# A nanobody against the effector-binding domain of a bacterial transcription activator

The target, an effector-binding domain from Microbacteriaceae: MRQISYRRVEPVTVYAARIDAPGPGPDNVGPAIATVMPAFNEALIDAGRPLLEPGIFWYEPHDDSPELTVHVSFRAEDPPVPGDGYEVVTLPAVDTMAVLVHAGDMTGIGDSWGRLMEGVAADGYRIVGPCREVYLEAGDPEPGPDWVTELQAPVERG

The starting nanobody: QVQLVESGGGLVRPGGSLRLSCAASGSTFPIYIMGWYRQAPGKQRELVARILRNGRTIYADSVKGRFTISRDNAKNAVYLQMNSLKPEDTAVYYCNAAPRWLPFREYWGQGTQVTVSS

Co-folded model of the target and the binder:
Amino acid sequence: MRQISYRRVEPVTVYAARIDAPGPGPDNVGPAIATVMPAFNEALIDAGRPLLEPGIFWYEPHDDSPELTVHVSFRAEDPPVPGDGYEVVTLPAVDTMAVLVHAGDMTGIGDSWGRLMEGVAADGYRIVGPCREVYLEAGDPEPGPDWVTELQAPVERG
Amino acid sequence: QVQLVESGGGLVRPGGSLRLSCAASGSTFPIYIMGWYRQAPGKQRELVARILRNGRTIYADSVKGRFTISRDNAKNAVYLQMNSLKPEDTAVYYCNAAPRWLPFREYWGQGTQVTVSS
Repeated sequence: MRQISYRRVEPVTVYAARIDAPGPGPDNVGPAIATVMPAFNEALIDAGRPLLEPGIFWYEPHDDSPELTVHVSFRAEDPPVPGDGYEVVTLPAVDTMAVLVHAGDMTGIGDSWGRLMEGVAADGYRIVGPCREVYLEAGDPEPGPDWVTELQAPVERG
Repeated sequence: QVQLVESGGGLVRPGGSLRLSCAASGSTFPIYIMGWYRQAPGKQRELVARILRNGRTIYADSVKGRFTISRDNAKNAVYLQMNSLKPEDTAVYYCNAAPRWLPFREYWGQGTQVTVSS
């Protein structure tokens, strides 16, 4: 049973930080997140910014290296407040976002991404932009069995 | 489902050569990164070489000048020419591949043994 849905995603303004990971995969991306998140959380707290849900991570592969930029973020207040140690970024609208829900902790998230890619290809789509992880249900900062994460991939026909 | 199949391992004397091959099957989209890792007994798996779809290569320092990675994009295949082999090159060599856009998805082969011994 396939669990992929397609919808338009509206723009969202976030407070964000970034770090380069040496490549894809949990052994590269996990440590990059673990490095950037504590400083980012501290910067938001020091600036007096609330940590507003959802958290949104997005990933930008490089053209000339196996590296990717890992972006971590929380939704920004309206209006956003600039500060040190984080950026104000507006994620663009996406006309067709392929969406698959990953339930639980981060175990097996690579398999969930694999199922998303296979499913969009089977539906006649191709991924055309940076993928996002949107943390819909995240109680404590540590992932747990009650977490719900949307895997989002911008797609086009062809 | 993407599957990676390695071949070309074996036993060789120091100073010898081997050529590893790996083909990806079952992919309906381009594979952006292909490469080789190795794991010697009692050690962590380490990068040997990577090659991007555009031909850009990255090598571990320990193999530069001795190993050459190449790929055939039409066949979804990657090759590792290993020259001037040393006993410290003894390891299981794993083929690895990843698509462009996905942060956590990568594919691994089951590995092929390379043994360099006199």

The binder's CDR2 meets the target's acidic loop, P61 to P66. CDR3 reaches from the target's P24–P26 stretch across a largely hydrophobic surface around Y59, W113 and M117, while CDR1 touches both regions. All structures and effects on binding here are computational judgments drawn from a predicted interface, not measurements.

Each trial alters the parent sequence, meaning the best binder so far.

## The acidic loop and the hydrophobic surface

Trial 1 combines L52→S, R56→G and F104→I. L52 lies against target D64, S65 and P66, R56 hydrogen-bonds to the target's D64 backbone, and F104 contacts target P26, V29, I109, W113 and E133. With these substitutions, predicted affinity rises, and the variant becomes the parent sequence.

S52 hydrogen-bonds to the target backbone at D63 and S65, G56 only grazes that loop, and I104 meets target G25, P26, V29 and Y59. A small hydroxyl plausibly suits exposed backbone, though no single substitution can take the credit.

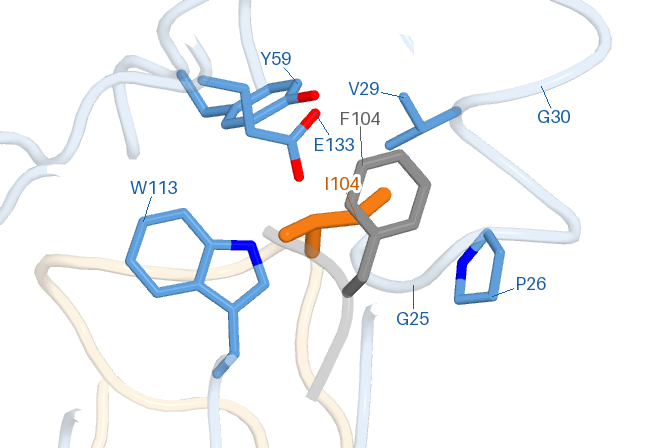
F104→I near target P26, V29, Y59 and W113, with the old side chain gray, the new one orange and target residues blue. Throughout, dashed lines are the polar contacts of just the one model drawn; the discussion ignores those that don't recur across predictions.

Trial 2 makes N54→H. The asparagine shares a backbone hydrogen bond with target D63 and also bonds to D64. If the binder takes on histidine, its engagement is expected to be impaired. H54 keeps the same contacts, so they do not explain the decline. N54 stays.

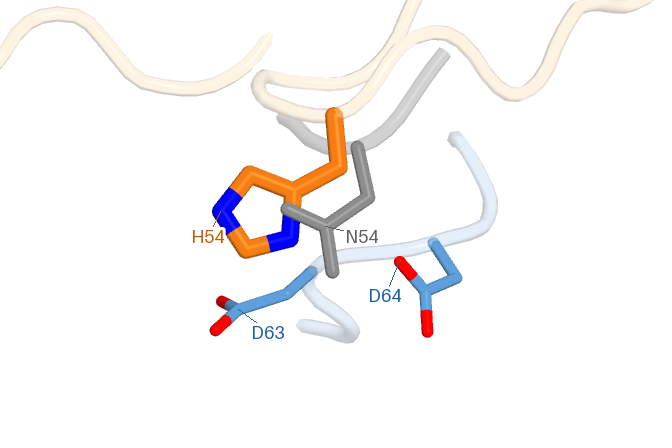
N54→H beside target D63 and D64.

Trial 3 makes L102→A, where leucine touches target W113, M117 and C131. The variant's computed affinity increases, and it becomes the parent sequence. Alanine still reaches target W113 and M117, and binder R105 gains a salt bridge to target D111. A smaller side chain may let CDR3 settle more comfortably, even though binder W101 loses a backbone hydrogen bond to target C131.

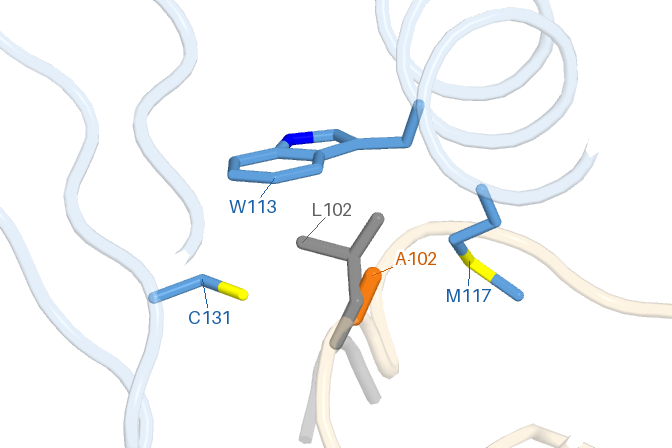
L102→A beside target W113, M117 and C131.

Trial 4 makes P99→V at a residue resting on target M117. In the model, this renders the binder far less sticky, so P99 stays. Valine also touches M117, leaving the contacts uninformative. Proline's ring restricts the backbone and may be holding CDR3 in shape.

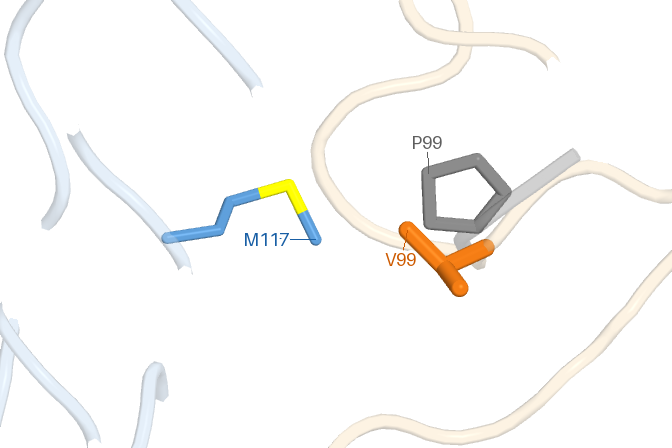
P99→V against target M117.

Trial 5 pairs T28→N with S52→F. T28 touches target A121, and S52 bonds to the acidic loop's backbone. With both substitutions, the complex is predicted to form far less readily, and neither is kept. No reliable binding pose emerges. Phenylalanine lacks serine's hydroxyl and could crowd the loop, but T28→N may contribute too.

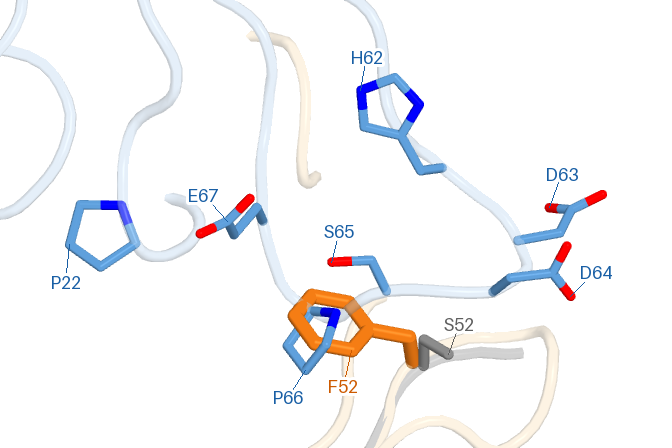
S52→F, with the variant overlaid on the earlier pose, near target D63, D64, S65 and P66.

## Around target D111 and the P22–G25 loop

Trial 6 makes R105→L. Arginine forms a salt bridge with target D111 and lies against G114. The substitution is predicted to leave the binder less potent than the parent sequence, so R105 stays. Leucine contacts target W113 and G114, but this nonpolar contact apparently cannot replace the charge pairing.

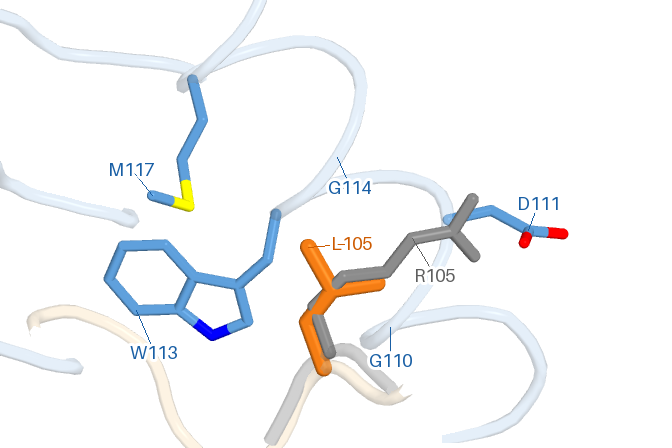
R105→L near target D111, W113 and G114.

Trial 7 makes R50→F. R50 hydrogen-bonds to the target's P22 backbone and touches G23, P24 and P66. With this modification, predicted affinity falls, and R50 stays.

Phenylalanine preserves the packing without the hydrogen bond, and binder S52 also loses its bonds to the target backbone. These losses seem to outweigh new polar contacts from the binder's framework to target D27 and N28.

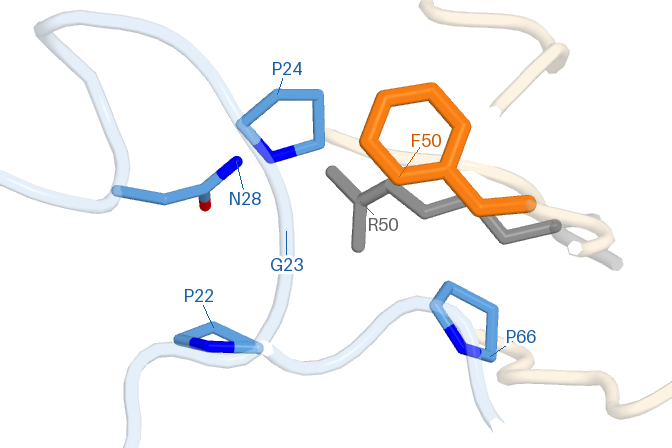
R50→F near target P22, G23, P24 and P66.

Trial 8 makes P103→A. The proline sits against target Y59 and L68, with a backbone hydrogen bond to G25. If the binder takes on alanine, its modelled engagement is impaired, so P103 stays. The hydrogen bond survives but the packing disappears, suggesting that the ring fills useful space and perhaps also stiffens CDR3.

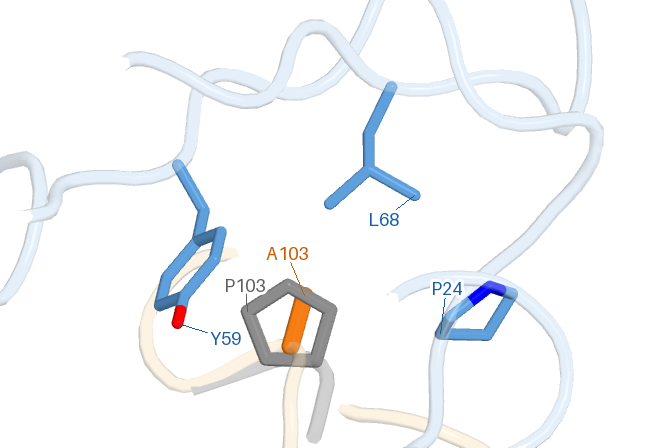
P103→A near target P24, Y59 and L68.

## Across the CDR loops

Trial 9 combines S52→I and R100→Q. S52 bonds to the backbone of target D63 and S65, while R100 makes a salt bridge with D63. The variant's predicted affinity decreases sharply, and it is set aside. The binder cannot be placed with confidence. Removing both hydroxyl and charge may loosen its hold on the acidic loop, though their effects cannot be separated.

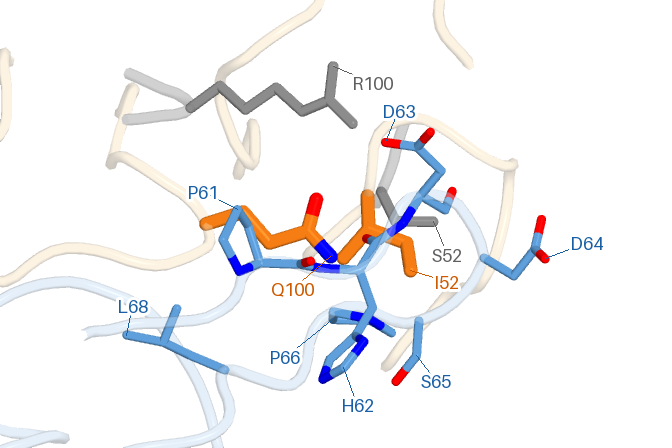
S52→I and R100→Q, overlaid on the earlier pose, along target P61 to P66.

Trial 10 makes S52→D, I104→M and Y107→G. S52 bonds to the acidic loop, I104 contacts target P26, V29, Y59 and W113, and Y107 just brushes target M117. Together they render the modelled binder much less sticky, and none is kept. There is no trustworthy pose from which to read contacts. Aspartate might be repelled by target D63 and D64, but either CDR3 substitution could also matter.

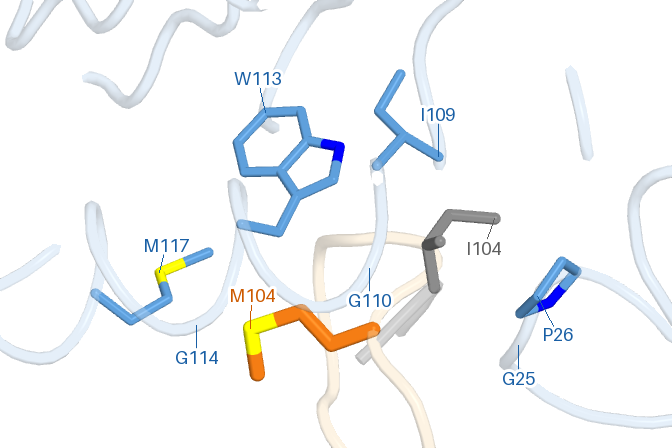
I104→M near target P26, I109 and W113.

Trial 11 pairs Y32→N with I33→V in CDR1. Y32 leans on target P61, and I33 on target P24 and P66. With this pair, the complex is expected to form more readily, and the variant becomes the parent sequence.

N32 hydrogen-bonds to the target's H62 backbone, while V33 keeps isoleucine's partners. A compact polar residue may again suit the loop's backbone, although the smaller valine could share the credit.

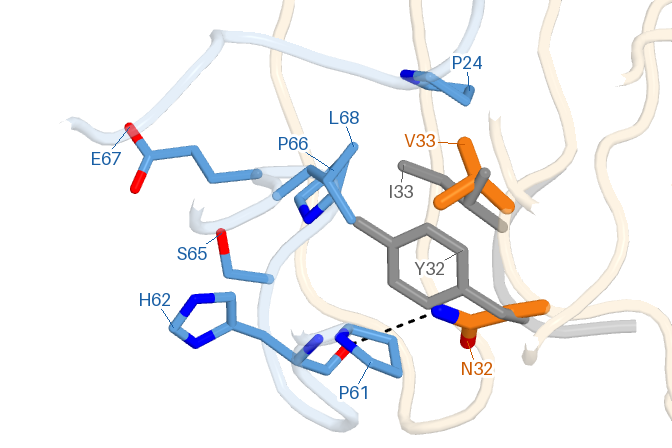
Y32→N and I33→V near target P24, P61, H62 and P66.

Trial 12 makes T28→S, I51→V and R105→N. T28 and I51 merely graze target A121 and P66, respectively, whereas R105 pairs with target D111 and lies along G110, G114 and M117. The set is predicted to make the binder less potent, and the parent sequence stands. S28 and V51 remain peripheral, and N105 touches only target W113. The missing salt bridge is a likely cause, consistent with trial 6.

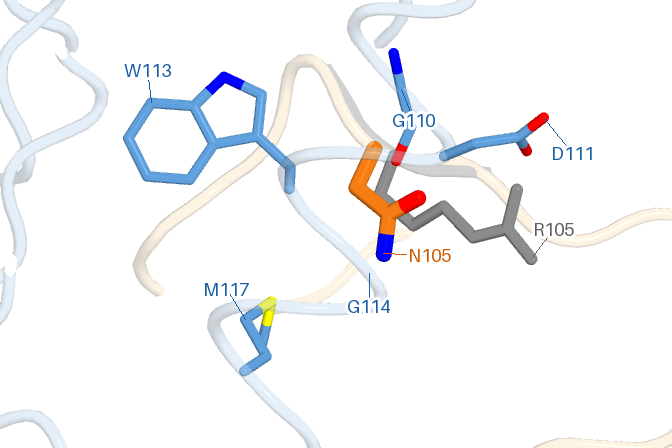
R105→N near target D111, W113, G114 and M117.

Trial 13 combines I58→F, R100→M and P103→A. I58 touches target P66, R100 contacts target P61 and pairs with D63, and P103 meets target G25, Y59 and L68. Under these substitutions, computed affinity falls, and none is carried forward.

F58 scarcely reaches target P66, M100 keeps P61 without the salt bridge, and A103 loses target L68. Binder N32 and S52 also lose bonds to the target's H62 and S65 backbone. Several losses probably add up, and P103→A is already unfavorable alone in trial 8.

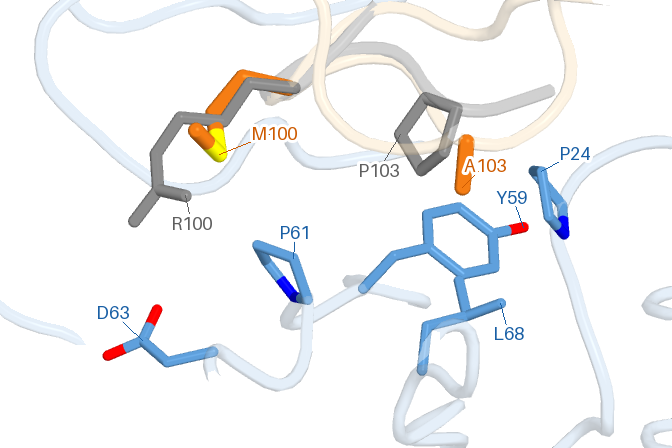
P103→A and R100→M near target Y59, P61, D63 and L68.

Trial 14 makes I51→V, S52→G and R100→V. I51 skims target P66, S52 bonds to the acidic loop's backbone, and R100 engages target P61 and D63. If the binder adopts all three, its engagement is predicted to suffer, so the parent sequence stands. The new residues hardly touch the target, and binder N54 loses its bond to target D64. The polar network around the loop appears to weaken, with no one substitution clearly responsible.

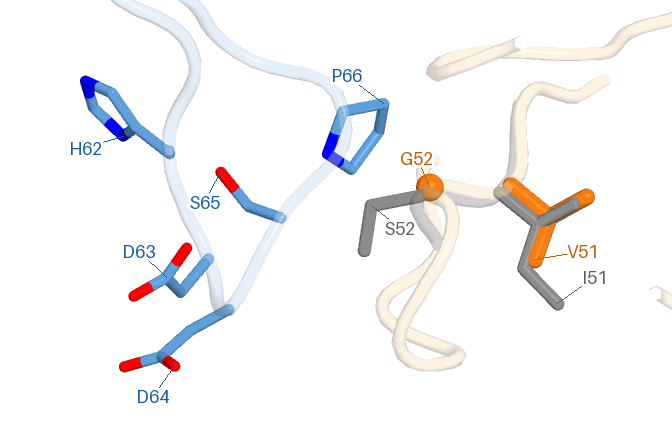
S52→G and I51→V beside target H62 to P66.

Trial 15 pairs I51→N with A102→N. I51 makes marginal contact with target P66, and A102 rests on target W113 and M117. The variant's modelled affinity decreases, and it is not kept.

N51 remains marginal, while N102 adds target C131, which leucine also reached. This fits a preference for a small residue at 102. However, a polar residue at 51 could disturb CDR2, where binder R50 and N54 lose bonds to target N28 and D64.

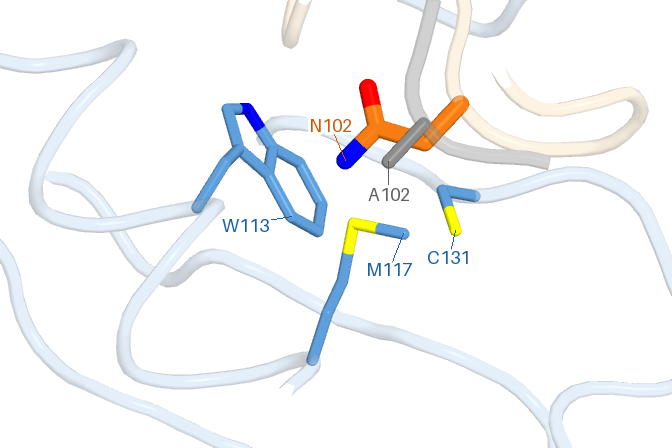
A102→N beside target W113, M117 and C131.

## The interface as a whole

The best design comes from trial 11 and carries Y32→N, I33→V, L52→S, R56→G, L102→A and F104→I. It is predicted to bind far better than the starting nanobody, through a confidently modelled interface.

Its sequence: QVQLVESGGGLVRPGGSLRLSCAASGSTFPINVMGWYRQAPGKQRELVARISRNGGTIYADSVKGRFTISRDNAKNAVYLQMNSLKPEDTAVYYCNAAPRWAPIREYWGQGTQVTVSS

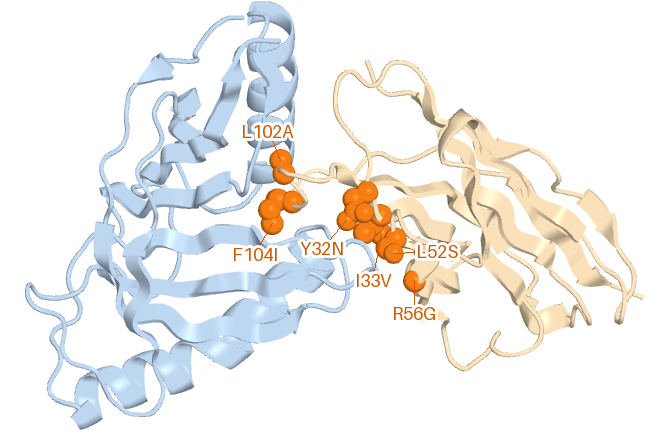
The final complex, with the target pale blue, the binder pale orange and side chains that differ from the start as orange spheres.

Along the target's acidic loop, the predictions favor compact hydrogen-bonding residues, namely binder N32, S52 and N54. They also favor arginines: R50 for the target's P22 backbone, R100 for target D63 and R105 for target D111. The evidence for positions 32, 52 and 100 comes only from combined substitutions.

On the hydrophobic surface, they favor binder prolines at 99 and 103 and a small alanine at 102. I104 fits there too, though it is never tested alone, and binder F29 and W101 supply packing that no trial varies.

The predictions argue against neutralizing those arginines, replacing either proline, or putting histidine at 54, and more tentatively against enlarging residue 102 or giving up the serine at 52.